A binder for this site on a DinB-like domain-containing protein from Bacillaceae faced a mixed chemical problem: aromatic and aliphatic side chains lay beside histidines, charged groups and threonine-bearing loops. Covering a greasy surface releases water, but covering a polar group is costly unless it finds a new partner. All structures and binding effects here were computed, and none was measured.

Target sequence: MKLQLDTSRKEVVQSVEMVSEDEMNLKPTDTTWSISQVLEHLYKTEKEITKAIHYTLTLPEQEPLPDKPIALTLDRTFKIKAKNSIVPSEKKMNKQQLLTDLESSRKELFTLIDSIPNDIDLTTRGFIHPAFKTLSLKQWIEFIGYHERRHLEQIHEIKDAVRKRNTSAQSKS

Starting binder: QKEYDVENMTAEEFGEALYEIQKENVDNAEKAVEEAKELYEEVMEDGNLSEAEKIEAEIQYNLRMFFLEDARDAFKALKKR

Predicted structure:
């Protein structure tokens, strides 16, 4: 559970290591996210899921919840094609602050997970996901990893889109 | 409950099925946000509700808003231009 989340978070952090502050805040199109916006969405979503897990642990147990096909979260997709209209984000965000926020949200999640007694069944409590209906707490923790990996792929797509423009400006391709 | 026979689909049929699935995800997420927003507003206006009830309504509203962001992001990637 935590090992999978550590791996996906390391890959997200690595994916932006060589991305400049300016590149972090470019949108491939006027209707798509910048890398900074993806990172903000990730840490804010993780914080809300962590709050929801914490609250749900205070509720009475119910019958074990069946597993849902949450791996479909990974099934992305078709790409956005950044074409001739790379634009600045409306909100410019600082890369180091975003990385600090990501570290904080992961630490909050891991502190919560570590606080759960080993004899608690994570399948007997859950809360609703709009696409999957009710997910167990077990699958909510797993979903955080799948959700992060889908957005990691999106980060790679954005990097490719904004960097191809820079490469074309310097050389032909 | 829709079921798709992926093994017998043409590429065009698969693309159309995927578009319908993602559109339904946006519609469901929008409906979920509307319902959670109405409940949140009712809960926040009612001075007699417990702190726990307010916390739950806020979490559910915020979480659905973030998942609506996800659904719209995914659907925009599929839209033909």
């Amino acid at each position: 559970m935590k090992l999978q989340l550590d791996t996906s978070r390391k890959e997200v952090v690595q994916s932006v290591e060589m991305v400049s502050e300016d590149e972090m805040n470019l949108k491939p199109t006027d209707t798509t996210w910048s890398i900074s916006q993806v990172l903000e969405h990730l840490y804010k979503t993780e914080k809300e899921i962590t709050k929801a897990i914490h609250y749900t642990l205070t509720l009475p147990e119910q019958e074990p919840l069946p597993d849902k096909p949450i791996a479909l979260t990974l099934d992305r997709t078709f790409k956005i094609k950044a074409k001739n209209s790379i634009v600045p984000s409306e909100k410019k965000m600082n890369k180091q602050q975003l990385l600090t926020d990501l570290e904080s949200s992961r630490k909050e999640l891991f502190t919560l997970i570590d606080s759960i007694p080993n004899d608690i069944d994570l399948t007997t409590r859950g809360f609703i996901h709009p696409a999957f209906k009710t997910l167990s707490l077990k699958q909510w923790i797993e979903f955080i990893g799948y959700h992060e990996r889908r957005h990691l792929e999106q980060i790679h797509e954005i990097k490719d889109a904004v960097r191809k423009r820079n490469t074309s400006a310097q050389s032909k391709s | 409950q829709k079921e798709y026979d992926v093994e017998n689909m043409t590429a065009e049929e698969f693309g159309e099925a995927l578009y319908e699935i993602q559109k339904e995800n946006v519609d469901n997420a929008e409906k979920a946000v509307e319902e959670a927003k109405e409940l949140y507003e009712e809960v926040m206006e009612d001075g007699n509700l417990s702190e726990a009830e307010k916390i739950e309504a806020e979490i559910q509203y915020n979480l659905r808003m973030f998942f609506l962001e996800d659904a719209r992001d995914a659907f925009k990637a599929l839209k033909k231009r």

The 81-residue minibinder met the target mainly through its second helix, which held every mutated position unless noted. Each step mutated the parent sequence, meaning the best binder up to that point.

## Step 1: positions 76 and 80

With asparagine in place of both Lys76 and Lys80, predicted binding was stronger than for the starting binder. Lys76 had only rested against target Thr31, whereas Asn76 also hydrogen-bonded to its backbone. Lys80 had lacked a steady partner, but Asn80 hydrogen-bonded to target Thr29 and Thr31 and lay against Lys83. Binder Arg81 also reached target Phe78. Short amides, which both donate and accept hydrogen bonds, seemed to suit this loop, and both were carried forward.

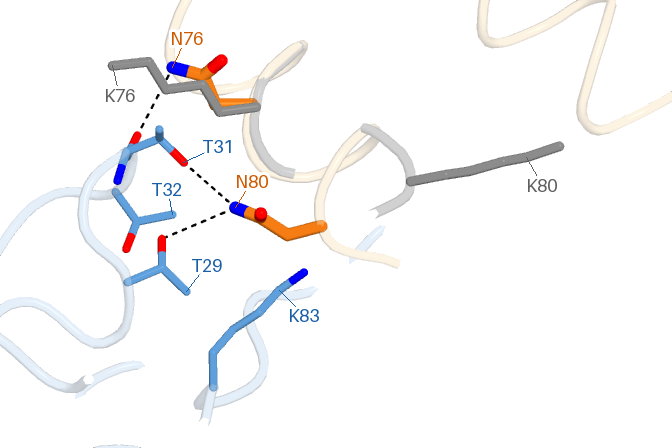
Asn76 and Asn80 near target Thr29, Thr31 and Lys83, with the old binder overlaid on the new pose; old side chains are gray, new ones orange and target residues blue. Each close-up shows one of several predicted models, with close polar atoms joined by dashes; the text follows the consensus of the predictions, so the two can differ.

## Step 2: positions 69 and 70

In this binder, serine in place of Glu69 and alanine in place of Asp70 greatly reduced predicted binding. Glu69 had lain against target Trp33 and hydrogen-bonded to His41, while Asp70 had bonded to His41, His147 and His151. The variant could not be placed reliably, plausibly because removing both carboxylates left those histidines without partners.

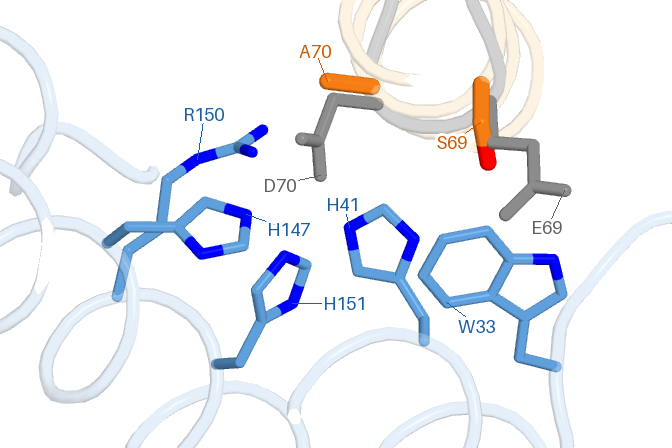
Ser69 and Ala70 overlaid on the earlier pose, near target Trp33, His41, His147 and His151.

## Step 3: positions 18 and 78

Phenylalanine in place of both Leu18, on the first helix, and Leu78 had essentially no predicted effect. Position 18 still met target Thr77 and Phe78, and position 78 still met target Phe78. The rings found no new partners, and the leucines stayed.

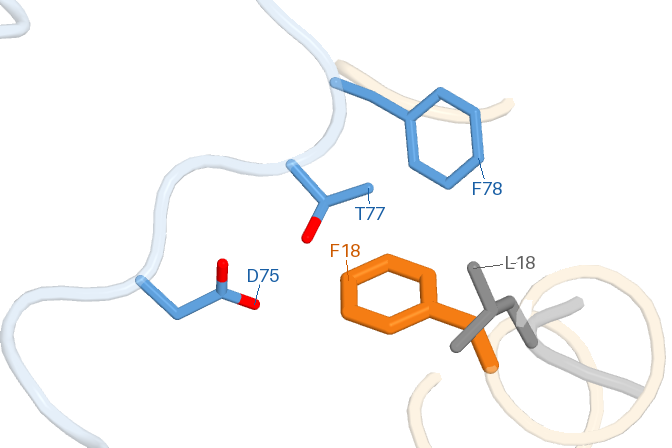
Phenylalanine in place of Leu18, beside target Thr77 and Phe78.

## Step 4: positions 63 and 80

With glutamate in place of Leu63 and aspartate in place of Asn80, predicted affinity fell sharply, and no dependable pose emerged. Leu63 had nestled against target Glu48, Ile49 and Phe127, where a carboxylate would face both nonpolar surface and a like charge. Aspartate also lacked the amide donor that Asn80 offered the target's threonines. Either mutation could have been responsible.

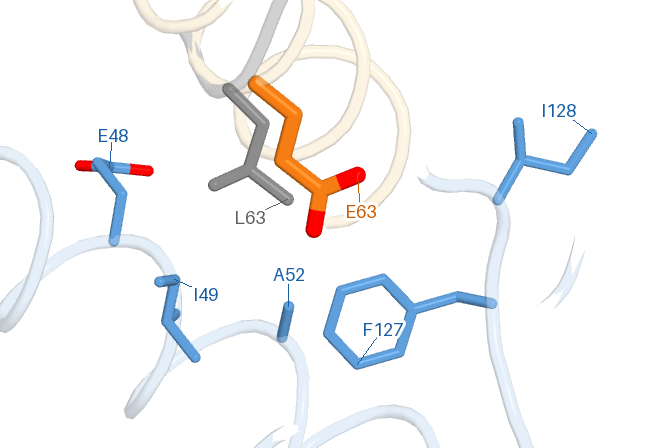
Glu63 overlaid on the earlier pose, near target Glu48, Ile49 and Phe127.

## Step 5: positions 69 and 80

After glutamine was put in place of Glu69 and lysine in place of Asn80, computed affinity was far lower and the binder's placement uncertain. Lysine had been compatible with a bound pose in the starting design, so suspicion fell on Gln69. It kept glutamate's shape but not its charge, which may have mattered beside target His41.

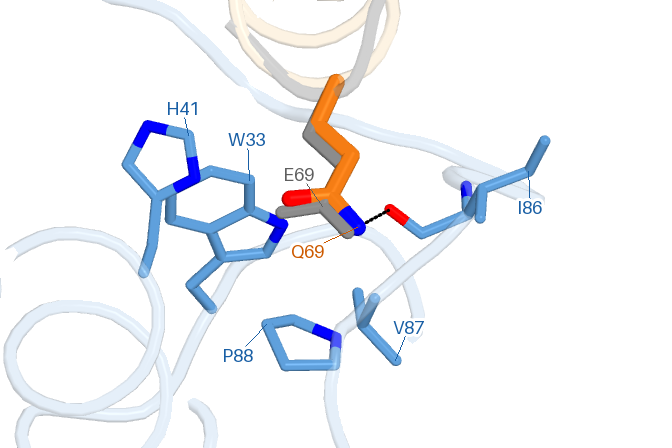
Glutamine in place of Glu69, near target Trp33 and His41.

## Step 6: positions 74 and 75

Isoleucine in place of Ala74 and leucine in place of Phe75 left the modelled hold neither appreciably tighter nor looser. Position 74 only grazed target Arg150 before and after, and position 75 had no lasting target contact. Binder Ile55 newly met target Tyr55 without evident benefit, and neither mutation was kept.

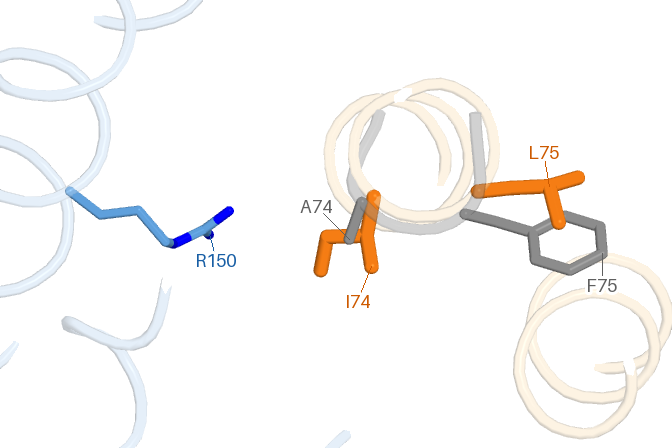
Ile74 and Leu75, shown with target Arg150.

## Step 7: positions 59 and 81

With tyrosine in place of Ile59 and tryptophan in place of Arg81, predicted binding was much weaker than for the parent sequence. Ile59 had fitted against target Lys51, Ala52 and Tyr55, and Arg81, just beyond the helix, against Phe78. Either large ring might have crowded its neighbors, but there was no trustworthy pose to check.

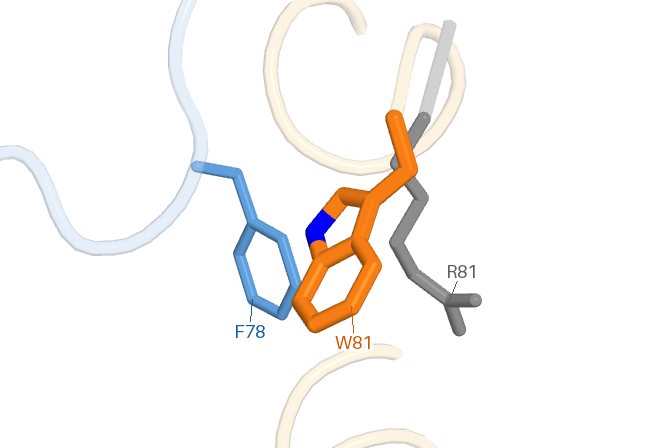
Trp81 overlaid on the earlier pose, beside target Phe78.

## Step 8: positions 56 and 63

Methionine in place of Glu56 and phenylalanine in place of Leu63 reduced predicted binding severely, leaving the arrangement unresolved. Methionine could not reproduce the hydrogen bond from Glu56 to target Tyr55. Phenylalanine kept position 63 hydrophobic, but its rigid ring may have fitted poorly against target Ile49 and Phe127.

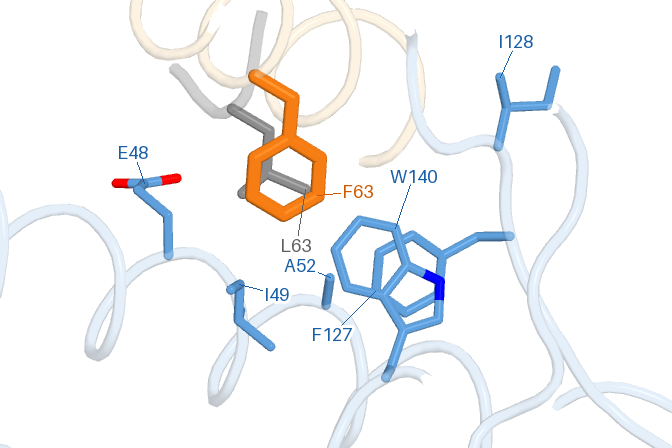
Phenylalanine in place of Leu63, near target Glu48, Ile49 and Phe127.

## Step 9: positions 69 and 70

Histidine in place of Glu69 and asparagine in place of Asp70 were computed to be highly unfavorable, with no credible bound structure. Both could still form hydrogen bonds, yet neither was negatively charged. With steps 2 and 5, this suggested that polarity alone did not satisfy the target's histidine cluster.

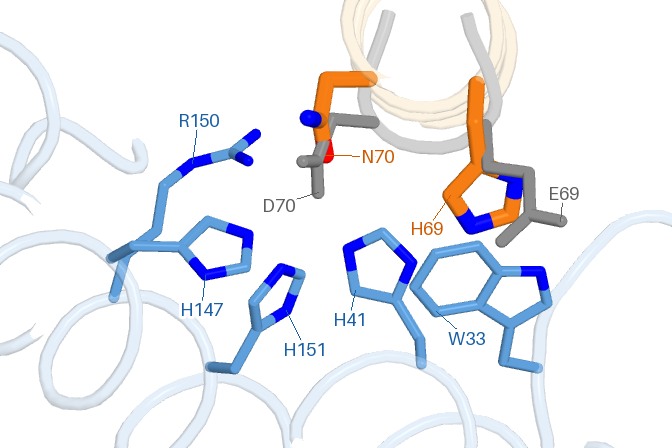
His69 and Asn70 overlaid on the earlier pose, near target His41, His147 and His151.

## Step 10: positions 76 and 80

With tyrosine in place of Asn76 and lysine in place of Asn80, predicted affinity fell. Tyr76 merely brushed target Thr31, and Lys80 brushed Thr31 and Lys83. The asparagines' hydrogen bonds to the loop were gone, which probably explained the decline. The pose survived with Lys80, strengthening the case against Gln69 in step 5.

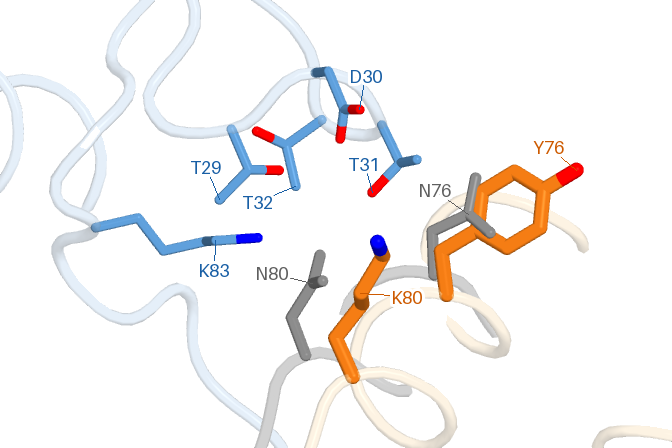
Tyr76 and Lys80 near target Thr29, Thr31 and Lys83.

## Step 11: positions 73 and 77

After glutamine was put in place of Asp73 and isoleucine in place of Ala77, predicted affinity was higher. Asp73 had touched target Trp33 and hydrogen-bonded to Gln154. The longer Gln73 instead bonded to the backbone of target Thr31 and Trp33, lying against Thr32 and Trp33. Ile77 settled onto target Phe78 and Ile80, which alanine had scarcely reached. Either gain may have outweighed the lost contact between binder Asn80 and target Lys83, and both mutations joined the parent sequence.

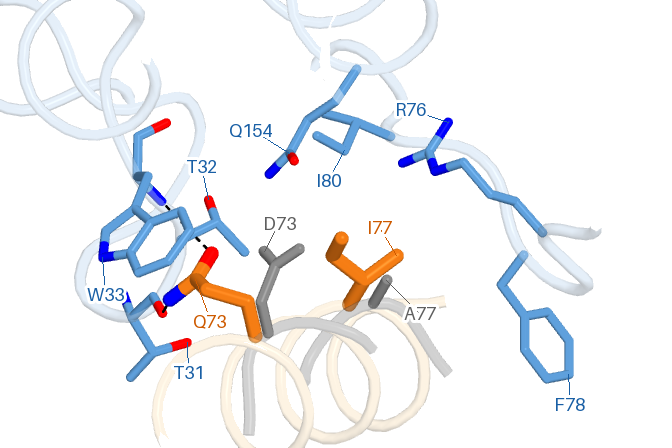
Gln73 and Ile77 among target Thr31, Trp33, Phe78 and Ile80.

## Step 12: positions 77 and 81

Glycine in place of Ile77 and histidine in place of Arg81 loosened the modelled hold. Gly77 gave up target Phe78 and Ile80 and only skimmed Thr32, while His81 kept the contact with target Phe78 and added Lys81. Binder Asp70 gained a salt bridge to target Arg150, and binder Asn80 regained target Lys83. Lost hydrophobic packing was the likelier cause, perhaps compounded by glycine's tendency to destabilize helices.

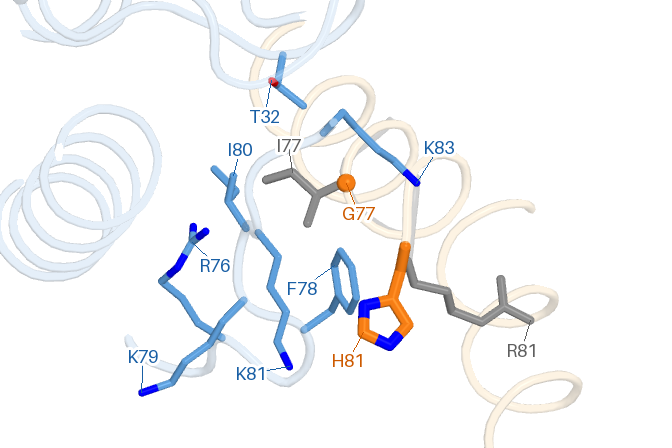
Gly77 and His81 near target Thr32, Phe78, Ile80 and Lys81.

## Step 13: positions 56 and 66

With tyrosine in place of Glu56 and isoleucine in place of Phe66, predicted binding was about the same as for the parent sequence, which was retained. Tyr56 touched target Tyr55 without the hydrogen bond, and Ile66 kept target Thr45 and Glu48 but lost Lys44. The salt bridge from binder Asp70 to target Arg150 appeared again. Both positions seemed to allow some latitude.

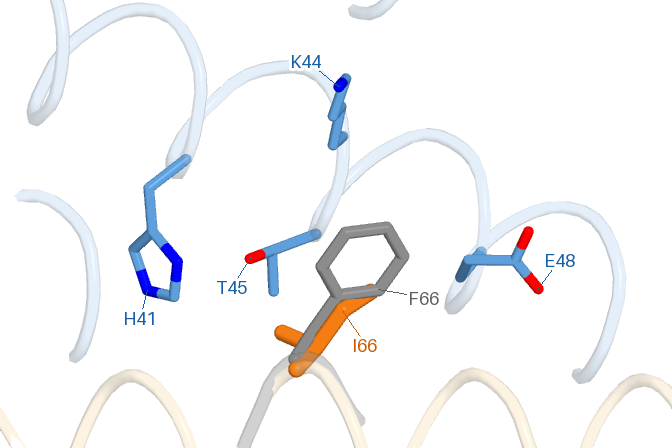
Isoleucine in place of Phe66, beside target Lys44, Thr45 and Glu48.

## Step 14: positions 67 and 76

In this binder, methionine in place of Phe67 and glutamine in place of Asn76 reduced predicted binding. Met67 kept target His129, Pro130 and Phe143 but lost Trp140, suggesting that a ring filled this aromatic pocket better. Gln76 still hydrogen-bonded to target Thr31, though no longer to its backbone. Either loss could have mattered, despite added contacts from binder Asp70 to target Arg150 and binder Ile77 to target Lys79.

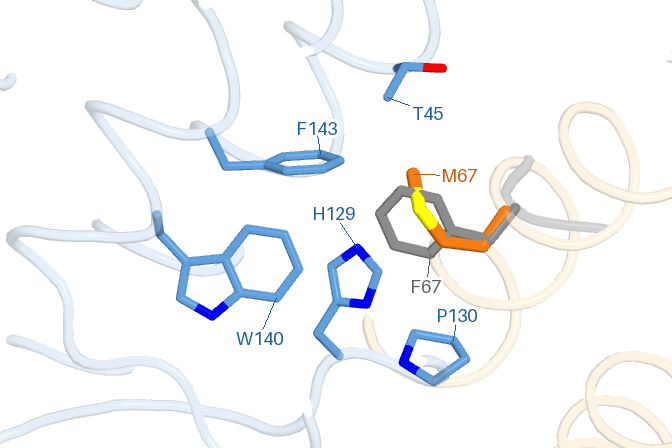
Methionine in place of Phe67, among target His129, Pro130, Trp140 and Phe143.

## Step 15: positions 56 and 63

Serine in place of Glu56 and arginine in place of Leu63 were predicted to be strongly unfavorable, and the binder found no convincing position. The hydrogen bond from Glu56 to target Tyr55 had appeared dispensable in step 13, so the likelier problem was a long, charged side chain against target Ile49 and Phe127.

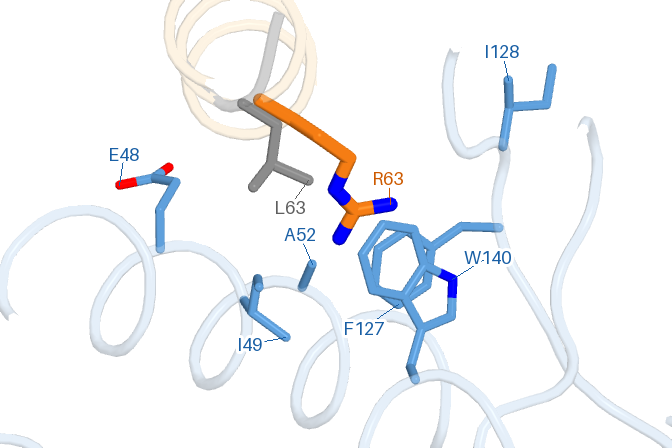
Arg63 overlaid on the earlier pose, near target Glu48, Ile49 and Phe127.

## Step 16: positions 62 and 73

With histidine in place of Asn62 and tryptophan in place of Gln73, computed affinity fell steeply. Asn62 had hydrogen-bonded to target Glu48, and Gln73 to the backbone of Thr31 and Trp33. Bulkier rings may have disrupted these close polar fits, but without a reliable pose the cause remained open.

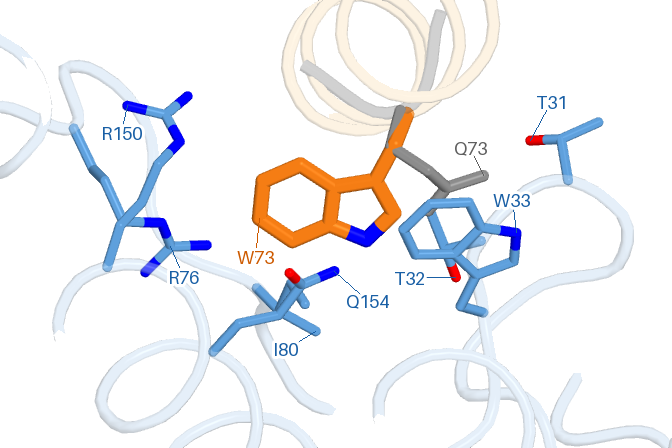
Trp73 overlaid on the earlier pose, near target Thr31, Thr32 and Trp33.

## Step 17: positions 59 and 78

After glutamate was put in place of Ile59 and serine in place of Leu78, predicted affinity was much lower and the pose doubtful. Both mutations made hydrophobic contacts polar, one against target Lys51, Ala52 and Tyr55, the other against target Phe78. Any attraction between Glu59 and target Lys51 apparently failed to compensate.

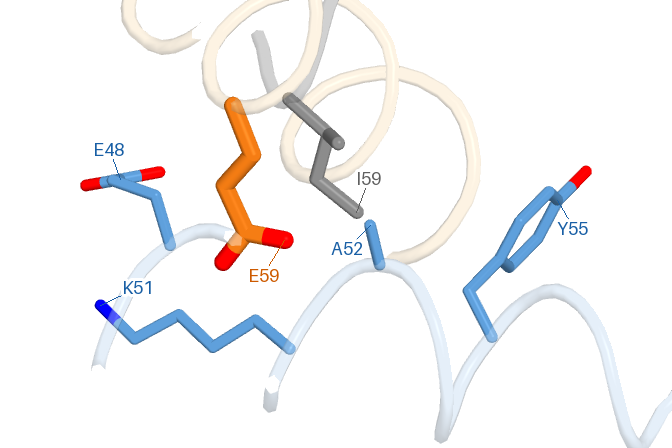
Glutamate in place of Ile59, near target Lys51, Ala52 and Tyr55.

## Step 18: positions 56 and 64

Lysine in place of Glu56 and asparagine in place of Arg64 tightened the modelled hold. Lys56 gave up the hydrogen bond to target Tyr55 but lay against both Tyr55 and Phe127. Arg64 had hardly reached target Ile128, whereas Asn64 rested on Pro130. Binder Ile59 and Gln60 also met target Phe127, and Gln60 hydrogen-bonded to the backbone of target Ile128. This stretch of helix seemed to seat more closely, though neither mutation could be credited alone. Both were kept.

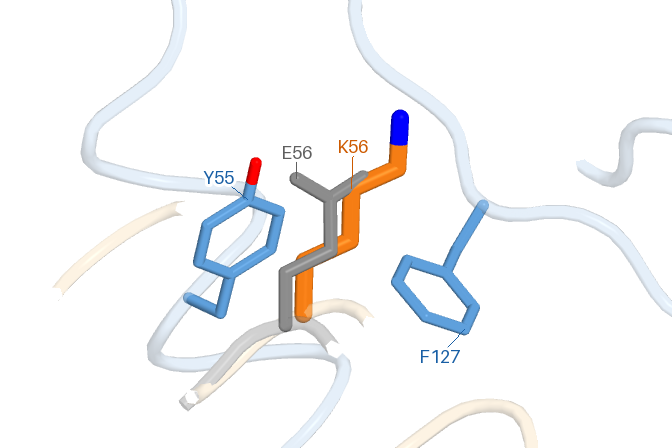
Lysine in place of Glu56, beside target Tyr55 and Phe127.

## What the target wanted

The best design combined the mutations of steps 1, 11 and 18. It had a confidently modelled interface and far stronger predicted binding than the start.

Final binder: QKEYDVENMTAEEFGEALYEIQKENVDNAEKAVEEAKELYEEVMEDGNLSEAEKIKAEIQYNLNMFFLEDARQAFNILKNR

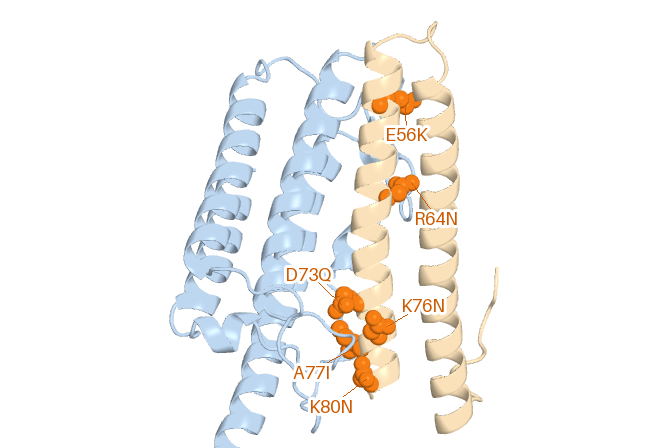
The final complex, with the target pale blue, the binder pale orange and side chains that differ from the start as orange spheres.

Because mutations came in pairs, preferences at single positions remained inferences. At the center, the predictions favored carboxylates at binder positions 69 and 70, facing the target's histidines. Beside them they favored aliphatic Ile59 and Leu63 near target Ala52, Ile49 and Phe127, aromatic Phe67 against target Trp140 and Phe143, and the small amide of Asn62 at target Glu48.

Toward the helix's end, they favored Gln73, Asn76 and Asn80 for hydrogen bonds to the target loop from Thr29 to Trp33, with Ile77 and a hydrophobic residue at 78 covering target Phe78. Farther back, Lys56 and Asn64 together favored closer contact with target Phe127 through Pro130. Binder positions 18, 66, 74 and 75 tolerated the hydrophobic substitutions tried.

The changes to avoid, by these predictions, were neutralizing the acidic pair, putting charges or rings at 59 or 63, stripping the side chain from 77, and replacing the well-placed amides with bulkier groups.